The target was a T9SS type A sorting domain-containing protein from a candidate division WOR-3 bacterium.

Target sequence (possibly one domain of the protein): MGSDIGIEQTPEPTMAGALRLVIYPNPFGNHLEIKFQIPEQGVASSQKSVVSLKIYDATGRLVRCLALDAKRLAPVVWDGTDDSGRKLPAGIYFIRVESDEFKETEKVILLR

Starting nanobody, numbered sequentially along the chain like the target: QVQLQESGGGLVQAGGSLRLSCAASGQTSSIDDMGWFRQAPGKEREFVALIDWSKGSTYYADSVQGRFTISRDNAETTVYLQMNSLKPEDTAVYYCAAIVDDEDSPPGFYIYWGQGTQVTVSS

A model of the two together, with the target as the first chain:
């Protein structure tokens, strides 16, 4: 029953919660770019490198889903289309980026 | 839990004006945004206008830009939609929405909806 004491070595888990999304432009009409800002030492080396990027509409319906390589989180461009390439209507969308170690949601506004 | 009560809908001739109101009650301190959506018969619910509750920034669908104005009253947690230069194409049920951050589970938000108020614009 030593789970309470001495386990609090502390610094490691907080780095996983530091992922930030930089999304530009917002609002957008044609394309937006999603950039990832992560702590310098926050990326796991090889295992559990999958990061999901999901986009939901205002009713909570999933409209776009991507799997990303956490080792090389290159910027993602979204053109306001769903997984089938169909144009989505103007409105509010939520971009959620998630892995075992972090989660972050940003609101974006599509204007047409 | 947030409850939304809408008012102000009705019948108006093209070129006319209406003002919609939506009062929020309940756990209103958690609201990030409030706004309006609309749904015409046979169509999906579509975005009309949004106001960021903390910053006051406003956003409009292109089809209503310049004709509609969203505004707020922070003291009563109430949002308004002033609709000018109305067109028959604006005929729809208008729904108030309140967006609440829900960080515990995907997608990271929850949206409360009002019951809707009918706006009918005759030619």

All structures and binding outcomes described here were computed, and none was measured.

The first mutant carried I99→L in CDR3, which was predicted to be neutral. Leucine lay against the target's I92 and F94 just as isoleucine had, although binder F47 lost touch with target A90. This hydrophobic patch seemed to accept either isomer, and the starting design remained the incumbent.

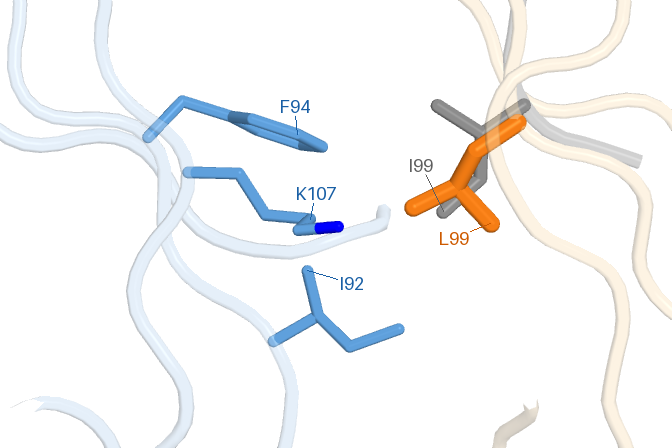
I99→L beside target I92, F94 and K107, with the old side chain in gray, the new one in orange and target residues in blue. In every panel, a dashed line is a polar contact in that particular model; only those that persist from model to model count as bonds in the text.

With P106→L, also in CDR3, the modelled interface improved. Proline had only grazed target R96, whereas leucine packed against both R96 and Y56. The neighbouring binder residue P107 also gained packing on target F94 and a backbone hydrogen bond to R96. A longer, more flexible residue may have let the loop settle more closely on the target's strands. This mutant became the incumbent.

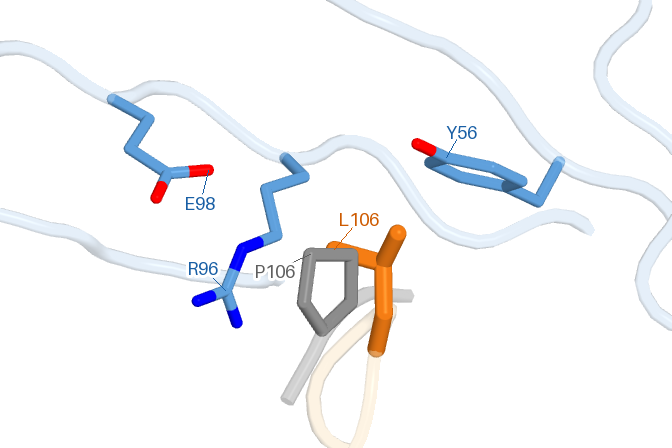
P106→L with target Y56, R96 and E98.

Y59→P in CDR2 was predicted to be strongly deleterious and was discarded. Tyrosine had spanned target P27 and I109, but proline reached only I109. Binder L50 also came away from target I109, and framework W113 from target A58. The loss of the broad aromatic ring was a plausible cause, perhaps compounded by proline's restriction of the backbone.

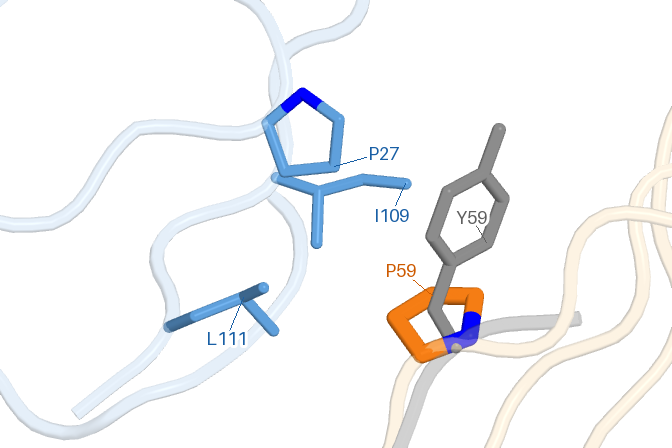
Y59→P with target P27, I109 and L111.

A mutant combining Y59→L with the CDR3 mutations I99→V and G108→F was far less likely to bind, by the model, and was set aside. It could not be placed on the target with confidence, so its contacts were unknown. In the incumbent, Y59 had rested on target P27 and I109, I99 had packed on target I92, F94 and K107, and G108 had skimmed target R96 and T105. Losing the tyrosine or crowding the glycine's site could each have contributed.

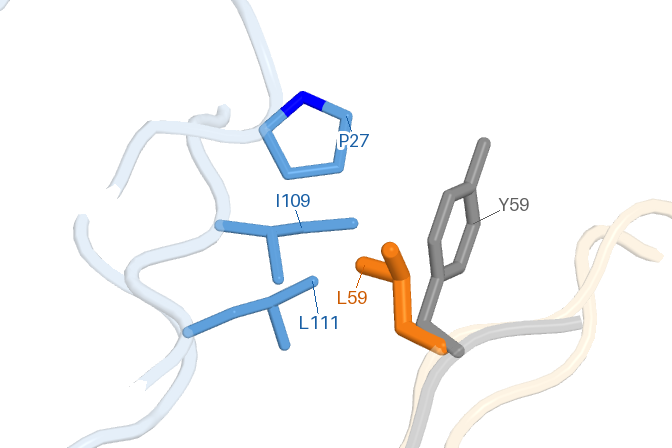
Y59→L with target P27, I109 and L111, the mutant laid onto the earlier design's pose.

L50→I in CDR2, together with L106→F and F109→L in CDR3, was predicted to be neutral, and the incumbent stood. I50 kept target I92 but gave up I109. F106 left target Y56 and R96 and merely brushed K103, while binder P107 lost its packing on Y56 and F94 and its hydrogen bond to R96. L109 retained the phenylalanine's contacts with target F94, T105 and K107 and added E106. The contacts did not readily explain why these losses cost so little.

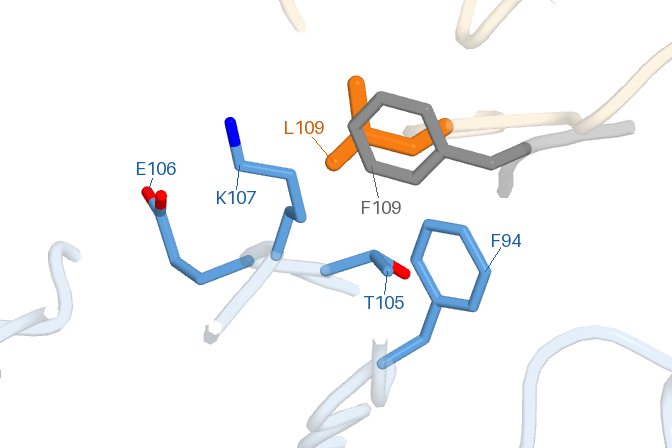
F109→L with target F94, T105, E106 and K107.

The CDR1 mutation D33→S was predicted to be harmless, but offered no gain and was not kept. Aspartate had formed a salt bridge with target K107, which serine hardly reached. The adjacent binder residue D32 took over that bridge, and framework F47 gained packing on target I92. A second carboxylate nearby apparently made the first dispensable.

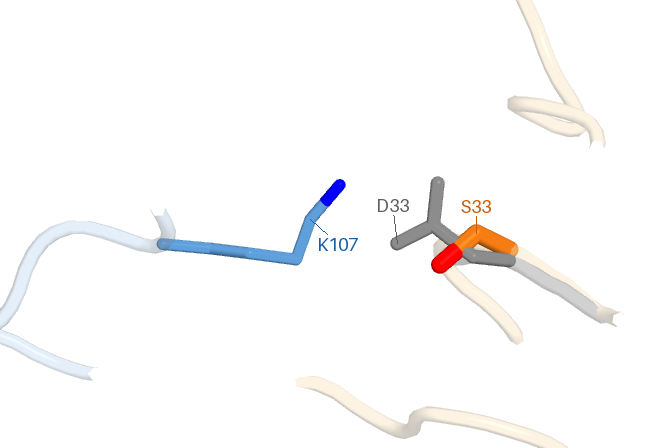
D33→S with target K107.

The modelled interface improved when D33→S was joined by E103→D, P107→K and I111→V in CDR3, and this mutant became the incumbent. The nanobody shifted on the target. S33 now hydrogen-bonded to target K107, while binder D32 supplied the salt bridge. Binder position 103 went from glancing contact with target R96 and K103 to no stable contact. The new lysine gave up proline's contacts with target Y56, F94 and R96, kept the backbone hydrogen bond to T105 and packed on E104. V111 stayed on target F94, left A58 and formed a main-chain hydrogen bond with target S3.

Elsewhere, binder F47 and Y110 gained target I92 and D4, respectively, and binder L106 left Y56 and R96. With so much rearranged, no single mutation could be credited.

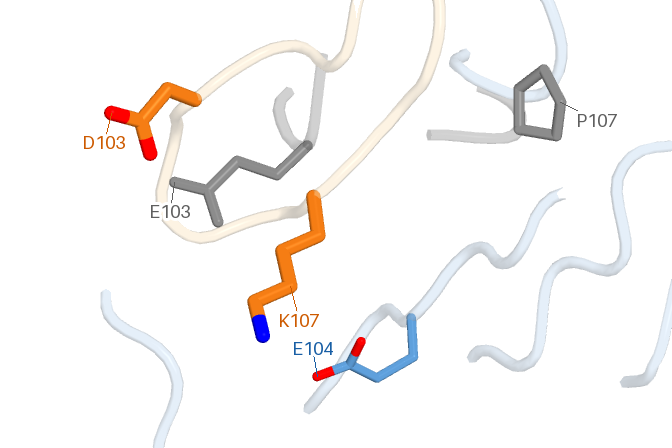
P107→K and E103→D with target E104, the old binder laid onto the new pose.

The reversal S33→D was predicted to be neutral, so serine stayed. Aspartate replaced the hydrogen bond to target K107 with packing and a salt bridge. Either polar partner evidently served this lysine, which suggested that the preceding gain had come from the CDR3 mutations.

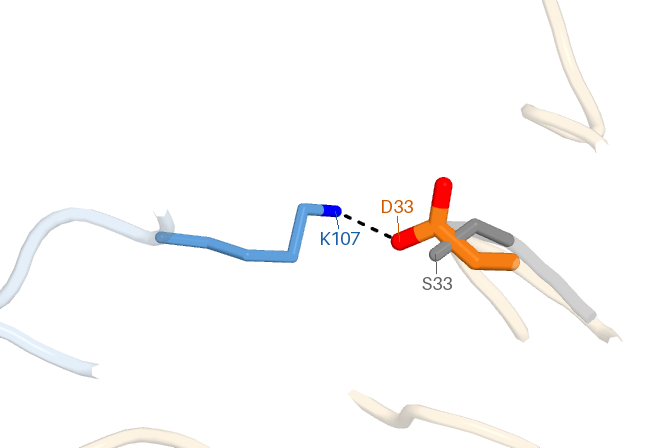
S33→D with target K107.

Y59→V made the nanobody much less likely to bind, by the model, and was rejected. Valine touched the same target residues as tyrosine, P27, I109 and L111, but the pose moved. Binder F47, F109 and Y110 lost target A90, E106 and D4, respectively, while binder L106 gained a backbone hydrogen bond to R96 and binder K107 gained packing on Y56. A small branched side chain may have been able to reach the same neighbours without holding the nanobody as the ring had.

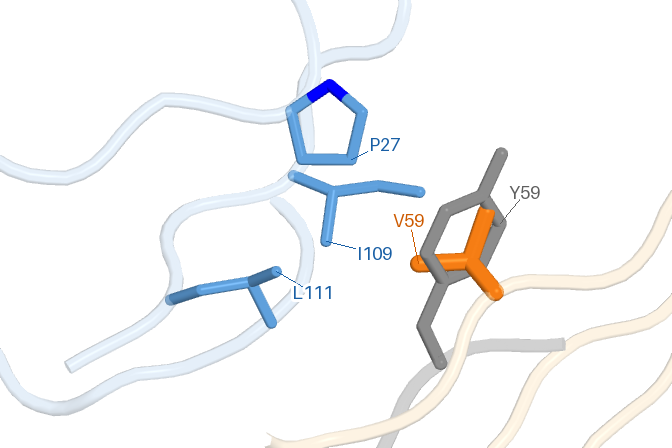
Y59→V with target P27, I109 and L111.

The CDR3 mutations D101→I, S105→A and L106→P were together predicted to be beneficial, and were carried forward. The pose shifted again. D101 had made no lasting contact, whereas isoleucine packed on target F94, a natural partner for a nonpolar side chain. Binder positions 105 and 106 had lain by target E12; now A105 made a backbone hydrogen bond to target R96, which the restored proline touched lightly. Binder D103 gained its own backbone hydrogen bond to R96 and packed on target E104, and CDR2 residue D52 formed a salt bridge with target K107.

In exchange, binder Y59 lost target L111, I99 lost I92, and binder K107 lost its hydrogen bond to T105. The individual contributions were not separable, but the return of proline suggested that leucine's earlier advantage had depended on the surrounding loop.

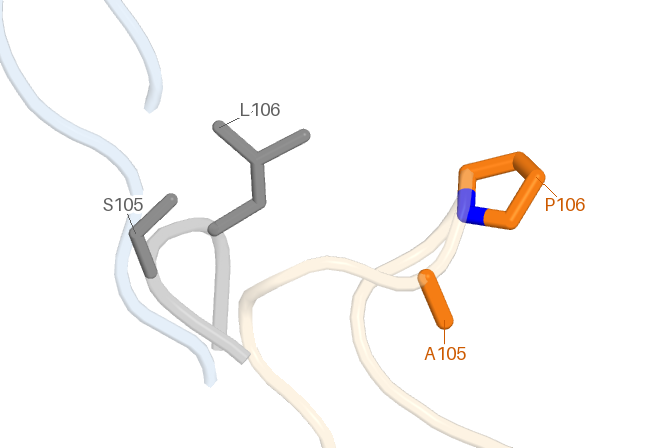
L106→P and S105→A, with the old binder laid onto the new pose and no target residue close enough to be drawn.

S54→I in CDR2, with I99→V, K107→L and Y110→I in CDR3, was predicted to be neutral and left the incumbent in place. Binder positions 54 and 110 had no persistent target contact before or after, and V99 still met target F94. L107 preserved the packing on target Y56 but could not replace lysine's hydrogen bond to the G60 backbone, and binder A105 lost its bond to R96. The lysine's aliphatic stem may therefore have mattered more than its charged tip.

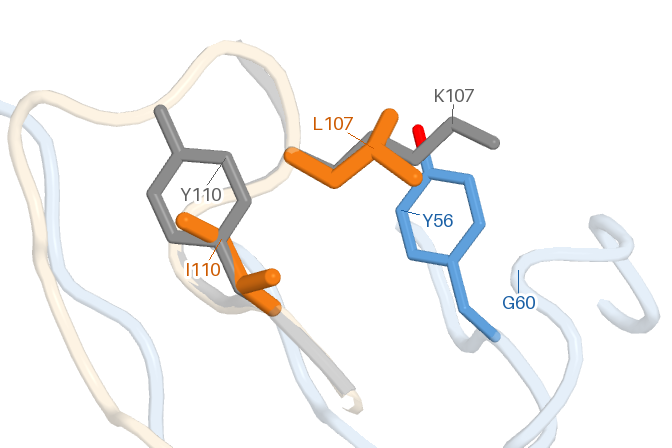
K107→L and Y110→I with target Y56 and G60.

On introducing S33→D, Y59→W and P106→W, the modelled interface deteriorated sharply, and the mutant was dropped. D33 bridged to target K107, but binder D32 and D52 both lost their salt bridges to it. W59 retained target P27 and I109, and W106, like proline, scarcely met R96. Binder D103 lost its backbone hydrogen bond to R96, although I99 and F109 gained target I92 and T105, respectively. Since S33→D alone had been neutral in an earlier background, the bulky tryptophans were the likelier cause, though neither was isolated.

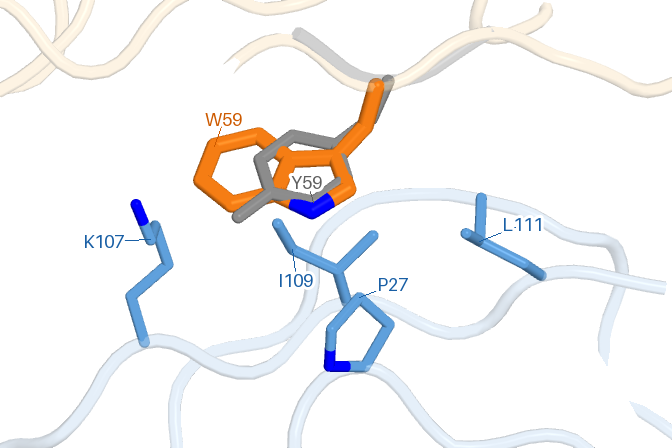
Y59→W with target P27, K107, I109 and L111.

The CDR3 combination I99→V, V100→I, D103→N and K107→L was predicted to be harmless but no better, and was not adopted. V99 stayed on target F94, position 100 remained without a steady partner, and L107 again kept Y56 while losing the bond to G60. N103 preserved aspartate's contacts with target R96, E104 and T105 and added a hydrogen bond to E104, suggesting that a short polar side chain sufficed without a charge. Framework E44 lost its salt bridge with target R61 at no evident net cost.

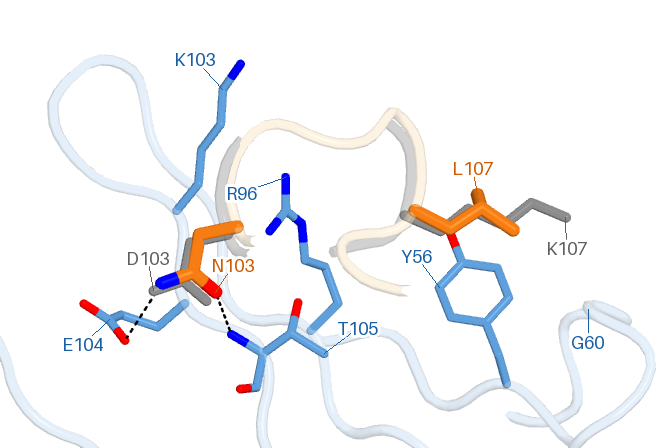
D103→N and K107→L with target Y56, G60, R96, K103, E104 and T105.

With D104→E in CDR3, the nanobody was about as likely to bind, by the model, and aspartate was retained. The longer side chain turned a marginal contact with target K103 into a salt bridge. Such a pair may gain little if it remains exposed to water.

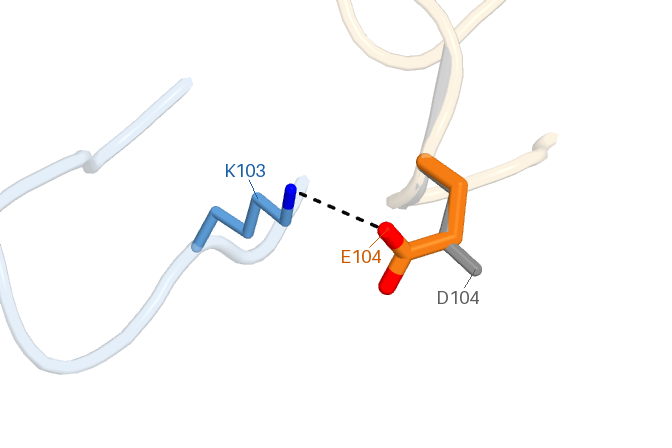
D104→E with target K103.

D103→M, K107→Q, G108→S and F109→Y, all in CDR3, were jointly predicted to be harmful and were not retained. Methionine lost aspartate's hydrogen bonds to target R96 and T105 and its packing on E104. Q107 left target Y56 and G60 and only grazed T105, while S108, like glycine, skimmed R96 and T105. Y109 kept target F94 but traded Y56 for T105, E106 and K107. Binder I101 came off F94, and A105 lost its bond to R96. New contacts from binder Y59, D62 and I99 to target L111, R112 and I92, respectively, apparently did not make up for the loosened loop.

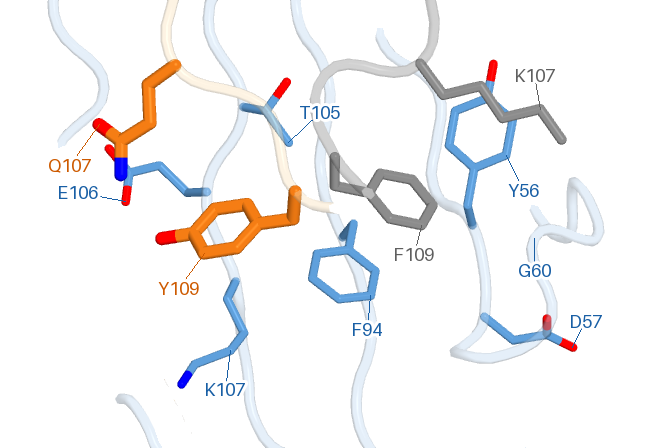
F109→Y and K107→Q with target Y56, D57, G60, F94, T105, E106 and K107.

The modelled interface deteriorated with the CDR3 mutations D103→E, A105→S, K107→P and V111→I, so the incumbent was kept. E103 preserved aspartate's contacts and added a salt bridge with target R96 and packing on T105, but S105 lost alanine's backbone hydrogen bond to R96. P107 stayed on target Y56 and exchanged the bond to G60 for one to T105, and I111 added A58 to F94. Binder I99 and F109 gained target I92 and G60, respectively, while L50 lost I109. The contacts offered no clear explanation, although every mutation here undid one accepted earlier.

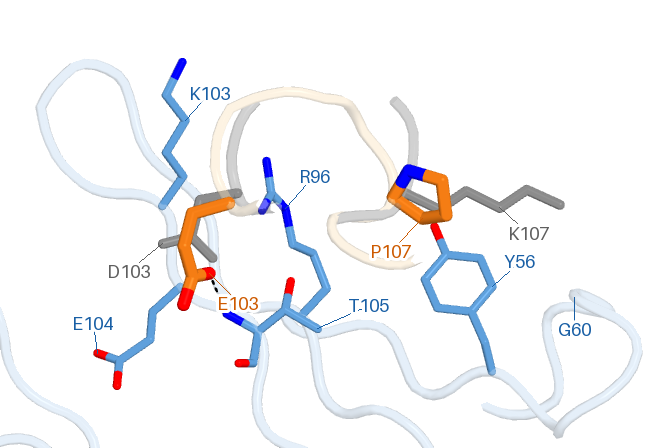
D103→E and K107→P with target Y56, G60, R96, K103, E104 and T105.

The best design was thus the incumbent established by D101→I, S105→A and L106→P, and it was far more likely to bind, by the model, than the starting nanobody. It had a confidently predicted interface and differed from the start by D33→S, D101→I, E103→D, S105→A, P107→K and I111→V.

Final sequence: QVQLQESGGGLVQAGGSLRLSCAASGQTSSIDSMGWFRQAPGKEREFVALIDWSKGSTYYADSVQGRFTISRDNAETTVYLQMNSLKPEDTAVYYCAAIVIDDDAPKGFYVYWGQGTQVTVSS

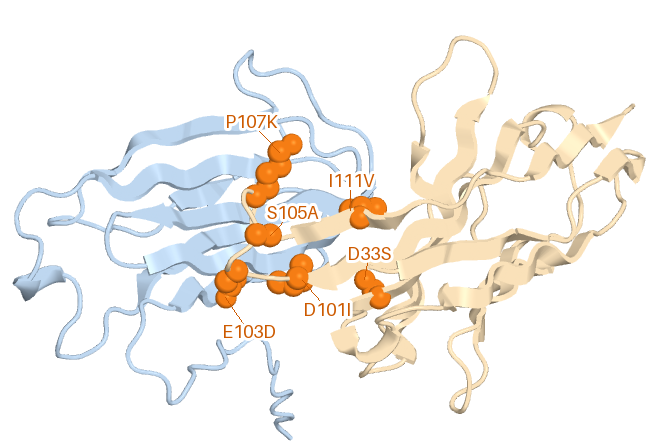
The final complex, with the target in pale blue, the binder in pale orange and the side chains that differ from the start as orange spheres.

Overall, the predictions favored nonpolar coverage of the target's strands, with polar contacts alongside. Target F94 was met by binder I99, I101, F109 and V111, and target I92 by F37, F47 and L50. Target Y56 lay against binder F109 and K107, where leucine was also tolerated. Tyrosine at binder position 59, on target P27 and I109, appeared the least replaceable residue, since every mutant lacking it was predicted to be much worse. Target K107 suited the acidic and hydroxyl side chains of binder D32, S33 and D52. The target's R96, E104 and T105 were best served by a CDR3 with aspartate or asparagine at 103 and alanine at 105, partly through backbone hydrogen bonds.

The predictions argued against replacing binder Y59 and, less certainly because the mutations came in groups, against methionine at 103 or large aromatics such as tryptophan at 106 and phenylalanine at 108. They gave no reward for simply adding a salt bridge to target K103 or K107.